Stepwise substitution of a nanobody against the protein component of bacterial ribonuclease P

The target is the ribonuclease P protein component from a Bacteroidales bacterium, and the binder is a nanobody; residues are numbered sequentially along each chain as shown.

Target sequence: MDLSYPKSVRLHLRKDLEDLFTGENVFYNSLFKVYYRKTEDIGYSRFAVTVPKKNFKRAVHRNLLKRRVKESIRLNRSFLPEGRNFDFLLVYRVNEINNYAQIEAMVRNVFKCSKLLEK

Starting nanobody sequence: QVQLQESGGGLVQAGGSLRLSCAASGRTSSNYIFGWFRKAPGKEREFVAAILSSGGSTYYADSVKGRFAFSRDNAKNTVYLQMNSLKPEDTAVYYCVAGLFFFPGRNFEGGLDYWGQGTQVTVSS

Predicted complex (target, then binder):
Amino acid sequence: MDLSYPKSVRLHLRKDLEDLFTGENVFYNSLFKVYYRKTEDIGYSRFAVTVPKKNFKRAVHRNLLKRRVKESIRLNRSFLPEGRNFDFLLVYRVNEINNYAQIEAMVRNVFKCSKLLEK
Amino acid sequence: QVQLQESGGGLVQAGGSLRLSCAASGRTSSNYIFGWFRKAPGKEREFVAAILSSGGSTYYADSVKGRFAFSRDNAKNTVYLQMNSLKPEDTAVYYCVAGLFFFPGRNFEGGLDYWGQGTQVTVSS
Repeated sequence: MDLSYPKSVRLHLRKDLEDLFTGENVFYNSLFKVYYRKTEDIGYSRFAVTVPKKNFKRAVHRNLLKRRVKESIRLNRSFLPEGRNFDFLLVYRVNEINNYAQIEAMVRNVFKCSKLLEK
Repeated sequence: QVQLQESGGGLVQAGGSLRLSCAASGRTSSNYIFGWFRKAPGKEREFVAAILSSGGSTYYADSVKGRFAFSRDNAKNTVYLQMNSLKPEDTAVYYCVAGLFFFPGRNFEGGLDYWGQGTQVTVSS
């Protein structure tokens, strides 16, 4: 499994993000609100990460949290079900700066969610 | 394994207030989402509220939004449901629940796998 985080796995196109926000595919775990959609035929999953400014006014904190989440994605996306690719938006929905281990555990938990196995 | 114990139920007149508590014990984790469901006689159980980790978002059923407030004390492994402006239709057994996920868009289908034994709330008219 390629553990890099190349630009192609970054979900950044405005139309794709708008489609994701308007969809009905949402779940939560203890740290994240997760928007997702199954993608057709690009062969890999794409990711976007948001840390809302209303919860963290200092950019240094938002960037720290984004980095921890993105690194967790990079190291753990192999836990996604084989043969299934998704667009994901992970929104950090708590007011506390969690350490890397807790963030990584909850990112891994996202990729193991039973909703990702539904047809 | 997680054990959940509810308390604070009882009899109250319409318009009154109650505060439910749910203490978690056993193999607990800050990673759990907590929630409340209720079951009235002759009705299917229904979602009431969910709370993410400390400082996390709360989510409410439309029937209780604005009247109920859910909070979490991670230091005590306890969650609280403040129920205000109670109505006779709020009468039910209230169950504390916990799990790794919350699925709000489909009458809550899973992800909260541990259930308490329930506490009776009765609202008289």

No laboratory measurements stand behind what follows: the structures and the effects on binding are all computational predictions.

The first step is p.Phe102Tyr, in the third CDR loop. Phe102 pairs backbone to backbone with target Tyr28 and packs its ring against that residue. The substitution is predicted to boost binding, and it becomes the incumbent. Tyr102 keeps both contacts. Elsewhere, the backbone of binder Ser30 gains a hydrogen bond to target Ser30, and Pro104 now packs on target Val26; these additions may account for the gain, since the contacts at position 102 are unchanged.

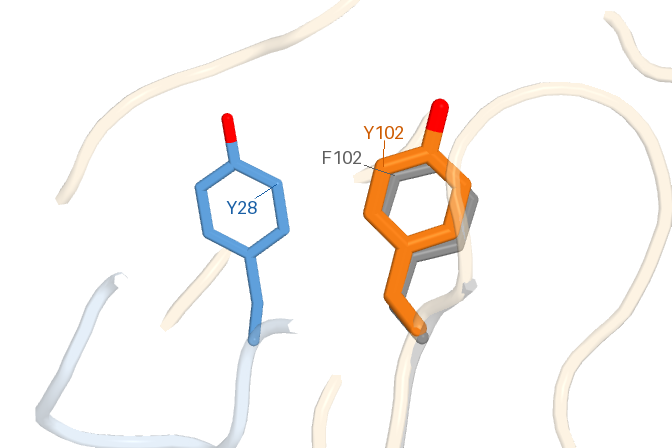
Close-up of p.Phe102Tyr beside target Tyr28, with the old side chain in gray, the new one in orange and the target in blue. Throughout, dashed lines are the polar contacts of just the one model drawn; the text goes by what most predictions agree on, which may be fewer bonds.

The next step joins p.Tyr32Ser + p.Ile33Thr in the first CDR to p.Leu100Thr + p.Phe101Trp in the third. Tyr32 only grazes target Ser30, while Ile33 packs on Tyr28 and Asn29. Leu100 lightly touches Tyr28, Asn29, Ser30 and Asn109, and Phe101 packs on Phe27, Asn29, Asn109 and Cys113. The combination is predicted to bind far worse, and the incumbent stays. The model no longer places the binder reliably, so no new contacts can be read. Putting polar threonine in place of two nonpolar residues may contribute.

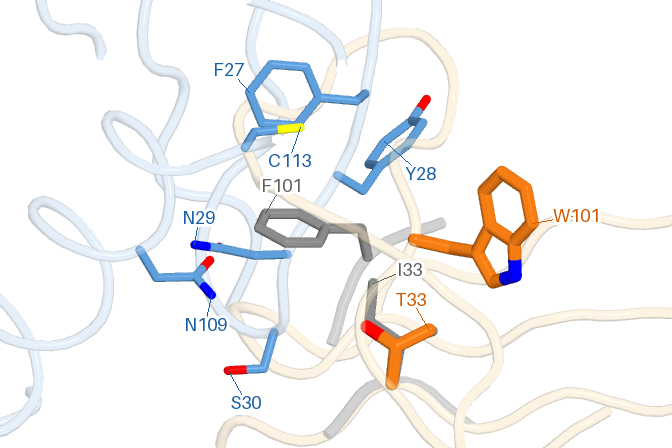
Close-up of p.Phe101Trp and p.Ile33Thr, laid onto the earlier design's pose, with target Phe27, Tyr28, Asn29, Ser30, Asn109 and Cys113.

Next come p.Leu52Ala + p.Ser57Arg in the second CDR and p.Phe101Tyr + p.Pro104Val in the third. Leu52 packs on target Tyr28, Ser30 and Arg93, and Ser57 hydrogen-bonds to Arg93. Phe101 has the contacts already described, and Pro104 packs on Val26 and Tyr28. Binding is predicted to diminish greatly, so the set is dropped. Again the computed pose is too uncertain to interpret. One plausible cost is the positive charge of Arg57 arriving near target Arg93.

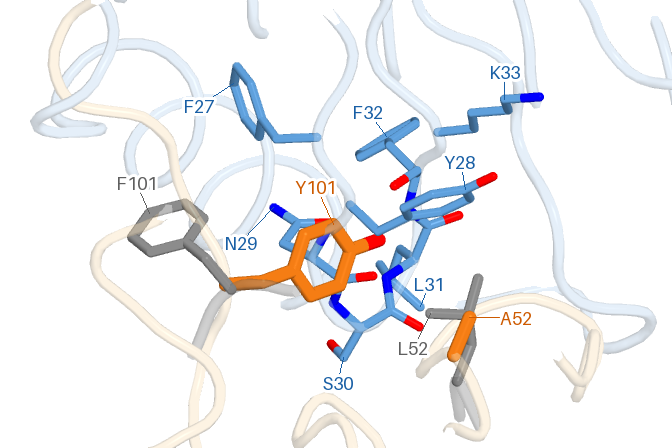
Close-up of p.Phe101Tyr and p.Leu52Ala, laid onto the earlier design's pose, with target residues Phe27 to Lys33.

A further step combines p.Ser54His + p.Ser57Gly with p.Tyr102Leu + p.Phe103Asn. Ser54 hydrogen-bonds to target Glu96 and Ser57 to Arg93. Tyr102 holds its backbone pairing and packing with Tyr28, and Phe103 packs on Phe27, Cys113 and Lys115. This variant is predicted to bind far worse, and the incumbent is kept. No dependable interface is modelled. Polar Asn103 is probably a poor replacement for a nonpolar ring, though the step cannot separate the four changes.

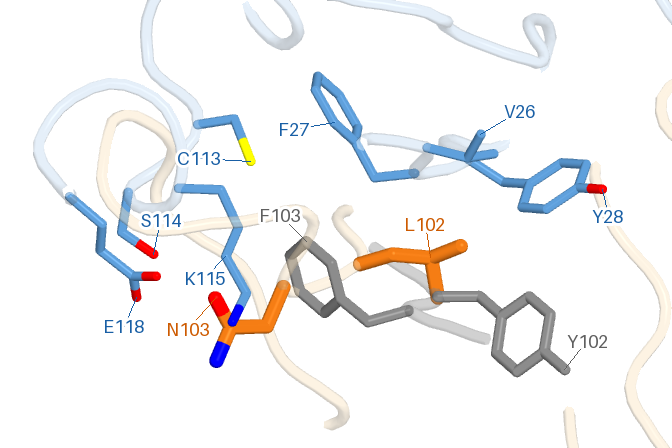
Close-up of p.Tyr102Leu and p.Phe103Asn, laid onto the earlier design's pose, with target Val26, Phe27, Tyr28, Cys113, Ser114, Lys115 and Glu118.

Three neighbors in the third CDR change together in p.Phe101Glu + p.Tyr102Phe + p.Phe103Tyr; their contacts in the incumbent are those given above. The prediction is a large loss of binding, and the substitutions are not carried forward. The new contacts cannot be read with confidence. A likely contributor is the negative charge of Glu101, placed where a nonpolar ring had packed on Phe27 and Cys113.

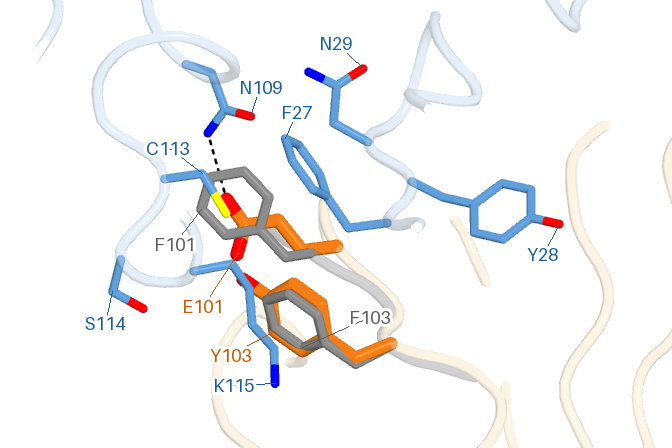
Close-up of p.Phe101Glu and p.Phe103Tyr with target Phe27, Tyr28, Asn29, Asn109, Cys113, Ser114 and Lys115.

The following step is p.Ser57Asp + p.Phe101Val. Ser57 hydrogen-bonds to target Arg93, and Phe101 packs on Phe27, Asn29, Asn109 and Cys113. The pair is predicted to bind better and becomes the incumbent. Asp57 forms a salt bridge with Arg93, while the smaller Val101 keeps only Phe27 and Cys113. Around them, Asn31 gains a hydrogen bond and packing with target Ser30, and Phe103 reaches Leu116; the backbone bonds of binder Ser30 and Ser53 to target Ser30 are lost, as is Ile33's packing on Tyr28. The opposite charges at Asp57 and Arg93 offer a sensible reason, but the two substitutions are not separated.

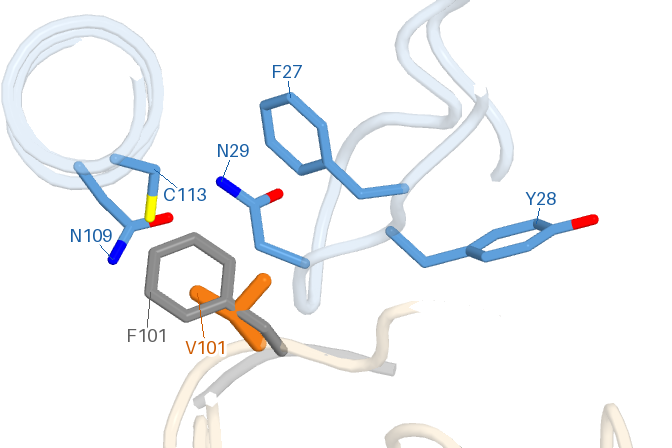
Close-up of p.Phe101Val with target Phe27, Tyr28, Asn29, Asn109 and Cys113.

Now p.Leu52Phe + p.Tyr59Arg in the second CDR are combined with p.Tyr102Phe + p.Phe103Met. Leu52 packs on target Tyr28 and Arg93, Tyr59 on Tyr28, and Phe103 on Phe27, Leu116 and Leu117; Tyr102 is still paired with Tyr28. The combination is predicted to diminish binding strongly, and the incumbent remains. Phe52 loses Arg93, Met103 loses Leu116, and Asn31 no longer packs on Met106, whereas Phe102 keeps its contacts. Arg59 sits near target Lys33 and Arg93, where repulsion between like charges may hurt.

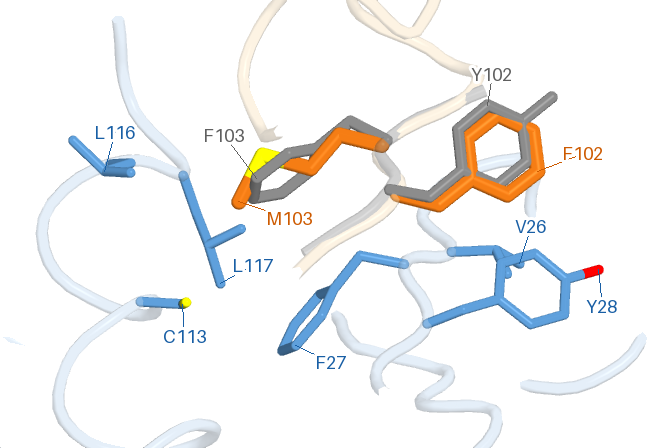
Close-up of p.Phe103Met and p.Tyr102Phe with target Val26, Phe27, Tyr28, Cys113, Leu116 and Leu117.

The next step is p.Asn31Asp + p.Asn107Arg. Asn31 hydrogen-bonds to target Ser30 and packs on Ser30 and Met106; Asn107, in the third CDR, has no steady target contact. Predicted binding is essentially unchanged, and the incumbent stays. Asp31 reproduces every contact of Asn31, and Arg107 finds no steady partner, which fits the flat result.

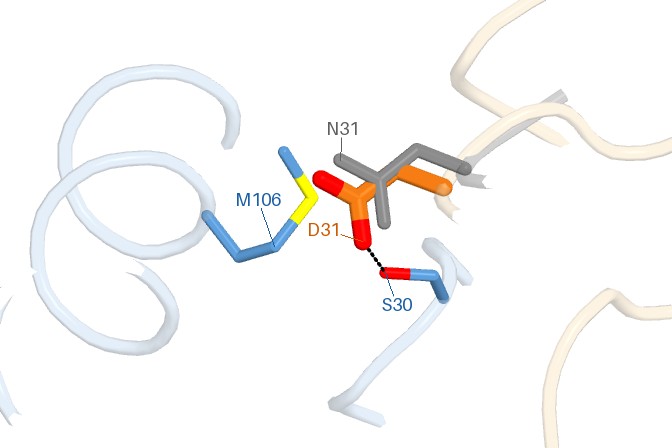
Close-up of p.Asn31Asp, from the step that also changes Asn107, with target Ser30 and Met106.

Tested alone, p.Asn31Asp starts from the same contacts with Ser30 and Met106. It too is predicted to bind about as well as the incumbent, which is retained. The contacts are the same before and after, so aspartate appears to be a tolerated stand-in for asparagine here.

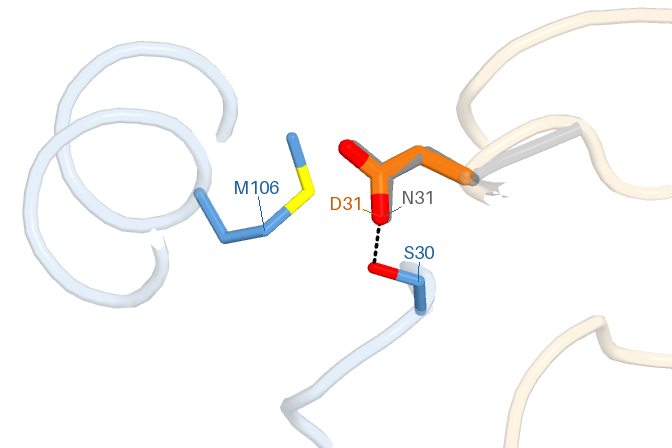
Close-up of p.Asn31Asp as a single substitution, with target Ser30 and Met106.

Four substitutions follow: p.Ser53Gly + p.Tyr102Phe + p.Phe108Trp + p.Leu112Ala. Ser53 only grazes target Ser30, Tyr102 pairs with and packs on Tyr28, and Phe108 and Leu112 have no steady target contact. Together they are predicted to boost binding, and all four enter the incumbent. Phe102 keeps the contacts of Tyr102, while the other three new residues make no steady contact. The interface therefore does not explain the gain.

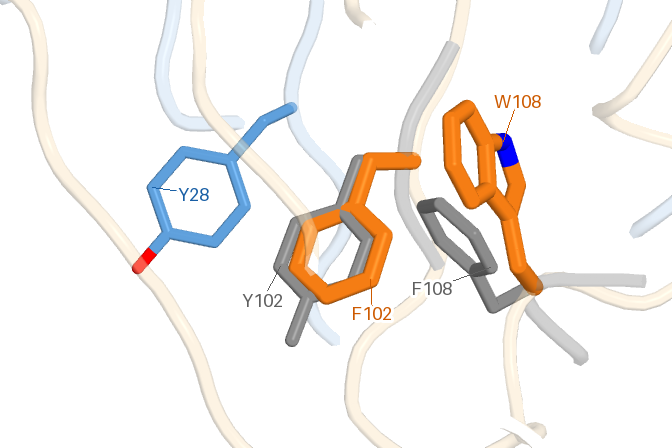
Close-up of p.Tyr102Phe and p.Phe108Trp with target Tyr28.

A single substitution, p.Phe103Tyr, comes next. Phe103 packs on target Phe27, Leu116 and Leu117. The tyrosine is predicted to bind worse, and the phenylalanine is kept. Tyr103 still packs on Phe27 and touches Cys113, but loses both leucines; its added polar hydroxyl probably suits this nonpolar surface less well.

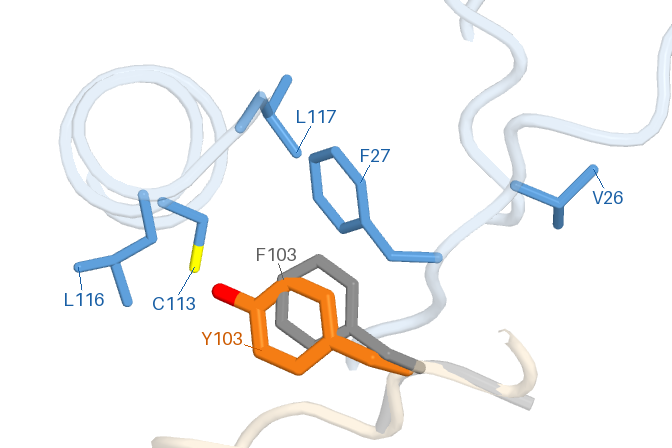
Close-up of p.Phe103Tyr with target Val26, Phe27, Cys113, Leu116 and Leu117.

That substitution returns in p.Ser54Met + p.Tyr59Trp + p.Phe102Trp + p.Phe103Tyr. Ser54 now bonds through its backbone to target Arg93 and packs on Val94, and Tyr59 hydrogen-bonds to and packs on Tyr28; Phe102 and Phe103 are as before. Binding is predicted to be worse, and the set is set aside. Met54 has no steady contact, Trp59 loses the hydrogen bond but still packs, Trp102 keeps both contacts, and Tyr103 is left with Phe27 alone. Loss of the leucine packing at 103 is again a reasonable suspect.

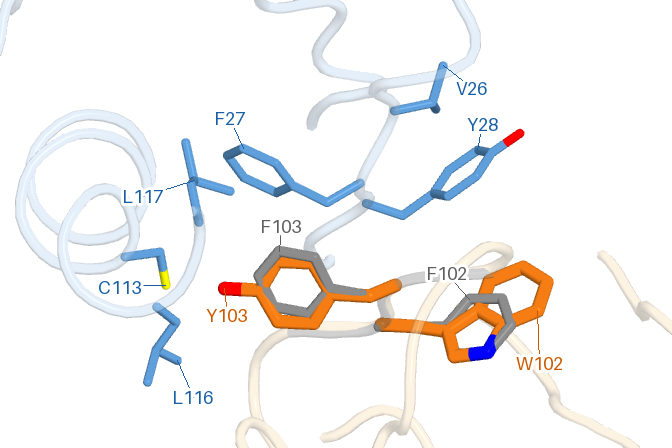
Close-up of p.Phe103Tyr and p.Phe102Trp with target Val26, Phe27, Tyr28, Cys113, Leu116 and Leu117.

The next step is p.Asn31Asp + p.Asn107Arg + p.Gly111Ala. Asn31 bonds to and packs on target Ser30 and packs on Met106; Asn107 and Gly111 have no steady contact. The trio is predicted to bind better and becomes the incumbent. Asp31 keeps Ser30 but not Met106, and Ala111 grazes Leu116. Arg107 hydrogen-bonds to Tyr36 and to the backbone of Leu116, and packs on Leu117. These new contacts from a long, polar side chain may help, though the gain belongs to the trio.

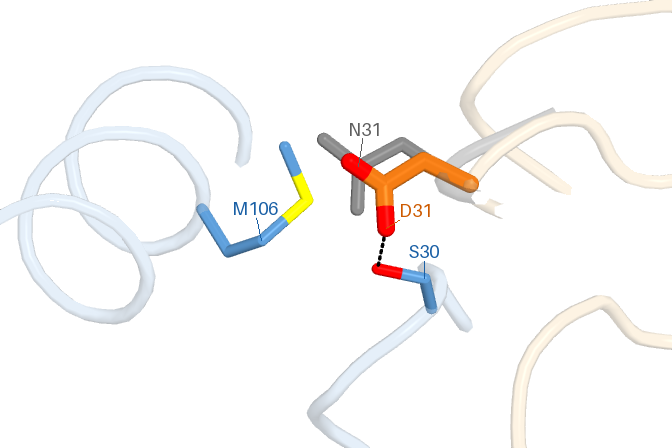
Close-up of p.Asn31Asp, from the step that also changes Asn107 and Gly111, with target Ser30 and Met106.

At p.Gly110Arg, the glycine has no steady contact with the target. The substitution is predicted to leave binding about level, and it is not adopted. Arg110 merely grazes Leu116, while Ser54 loses its packing on Val94 and Arg107 its bond to the Leu116 backbone. Small gains and losses may simply offset each other.

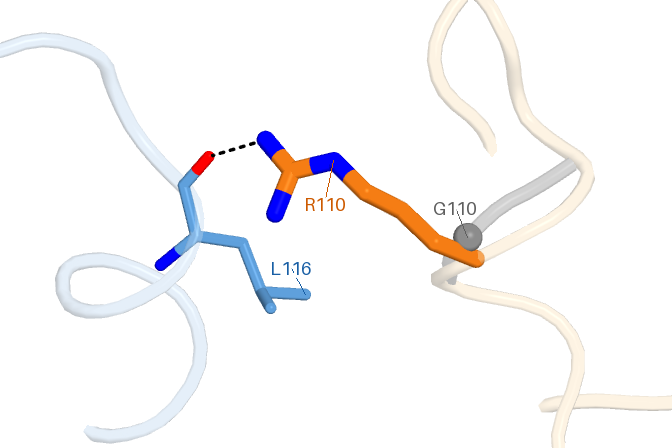
Close-up of p.Gly110Arg with target Leu116.

Another combination is p.Asp31Tyr + p.Tyr59Phe + p.Val101Asp. Asp31 bonds to and packs on target Ser30, Tyr59 bonds to and packs on Tyr28, and Val101 packs on Phe27 and Cys113. It is predicted to bind far worse, and the incumbent stands. Tyr31 bonds to Ser30 only through its backbone and packs on Gln102 and Met106; Phe59 keeps just its packing. Asp101 merely brushes Tyr28, Asn29 and Asn109. Phe103 exchanges Leu116 and Leu117 for Cys113 and Lys115, and Arg107 loses Tyr36. A charged Asp101 in place of nonpolar valine is a likely part of the problem.

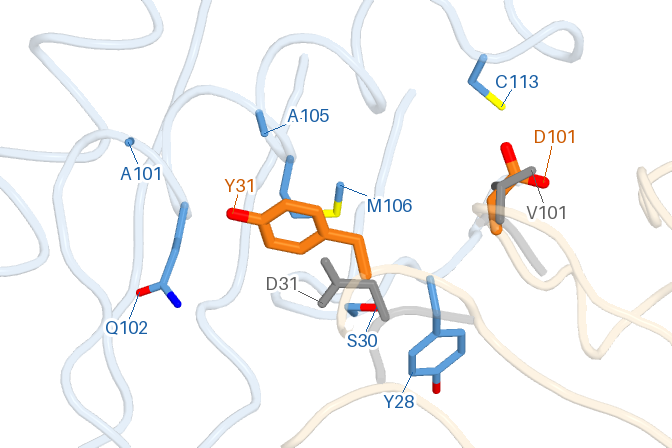
Close-up of p.Asp31Tyr and p.Val101Asp with target Tyr28, Ser30, Ala101, Gln102, Ala105, Met106 and Cys113.

The next step, p.Tyr32Leu + p.Phe34Tyr + p.Gly99Ser + p.Arg106Lys, changes two residues in the first CDR and two in the third, none in steady contact with the target. It is predicted to boost binding, and the four substitutions are carried forward. The new residues make no steady contact either, so the contacts leave the improvement unexplained.

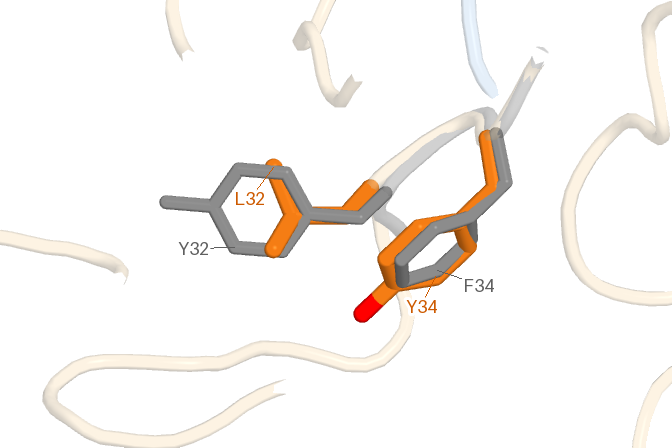
Close-up of p.Tyr32Leu and p.Phe34Tyr, with no target residue close enough to be drawn.

Then p.Arg107Asn + p.Ala111Gly are made together. Arg107 hydrogen-bonds to target Tyr36, and Ala111 grazes Leu116. The pair is predicted to bind worse, and the incumbent is kept. Asn107 only grazes Leu116, as does Gly111. The shorter Asn107 makes no bond to Tyr36, which may explain part of the loss.

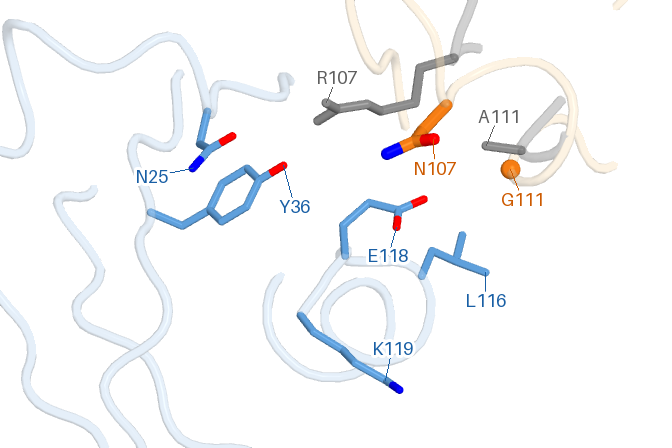
Close-up of p.Arg107Asn and p.Ala111Gly with target Asn25, Tyr36, Leu116, Glu118 and Lys119.

The next substitutions are p.Asp31Tyr + p.Leu52Asn + p.Ser54Trp + p.Leu100Arg. Asp31 bonds to Ser30 and packs on Ser30 and Met106, Leu52 packs on Tyr28 and Arg93, Ser54 grazes Arg93, Val94 and Glu96, and Leu100 grazes Tyr28, Asn29, Ser30 and Asn109. A large drop in binding is predicted, and none is retained. Tyr31 packs on Ser30 and bonds to Gln102 instead, Trp54 packs on Glu96, and Arg100 still makes only light contacts, now including Met106. Polar Asn52 has no steady contact, so lost nonpolar packing is a plausible cost.

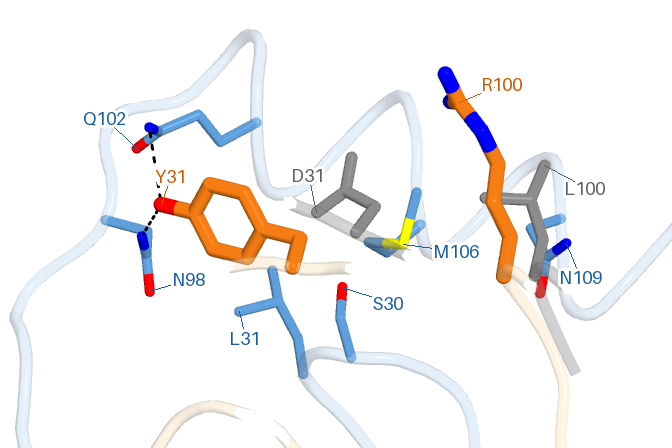
Close-up of p.Asp31Tyr and p.Leu100Arg with target Ser30, Leu31, Asn98, Gln102, Met106 and Asn109.

The incumbent carried out of the p.Tyr32Leu combination is therefore the best design overall, and it is predicted to bind far better than the starting nanobody.

Final nanobody sequence: QVQLQESGGGLVQAGGSLRLSCAASGRTSSDLIYGWFRKAPGKEREFVAAILGSGGDTYYADSVKGRFAFSRDNAKNTVYLQMNSLKPEDTAVYYCVASLVFFPGKRWEGAADYWGQGTQVTVSS

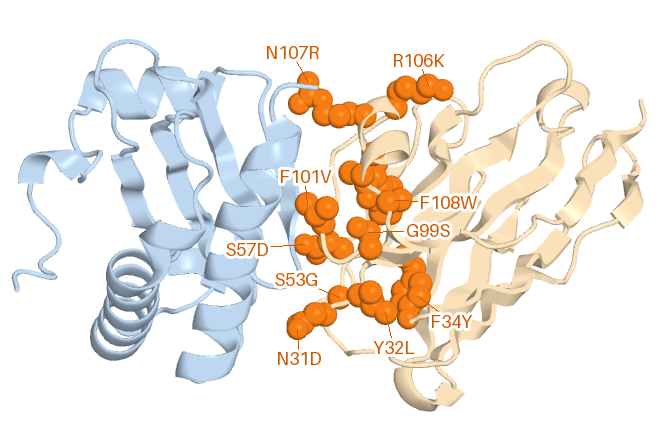
The whole final complex, with the target in pale blue, the binder in pale orange and the side chains that differ from the start as orange spheres.

What this target wants, as far as the predictions go, is a nonpolar core in the third CDR with polar or charged contacts around it. Position 103 favors phenylalanine, which packs on Phe27, Leu116 and Leu117; tyrosine is predicted to be worse even alone, and asparagine and methionine appear only in losing combinations. Position 102 favors an aromatic residue against Tyr28. Phenylalanine and tyrosine both occur in improved designs, so the choice between them remains open. At 101, small, nonpolar valine is favored, though its gain came alongside Asp57; acidic residues there appear only in much weaker combinations.

In the second CDR, aspartate at 57 suits Arg93, while arginine at 57 or 59 risks repulsion from the target's positive charges. Leu52 and Tyr59 are best kept for their packing on Tyr28, since every combination replacing either is predicted to lose, although none tests them singly. At 31, asparagine and aspartate are nearly interchangeable beside Ser30, whereas tyrosine appears only in strongly weakened sets. Arginine at 107 is favored for its reach to Tyr36, with its share of the effect still unseparated from that of Ala111. Finally, some predicted gains come with substitutions that never touch the target, so contacts alone are an incomplete guide.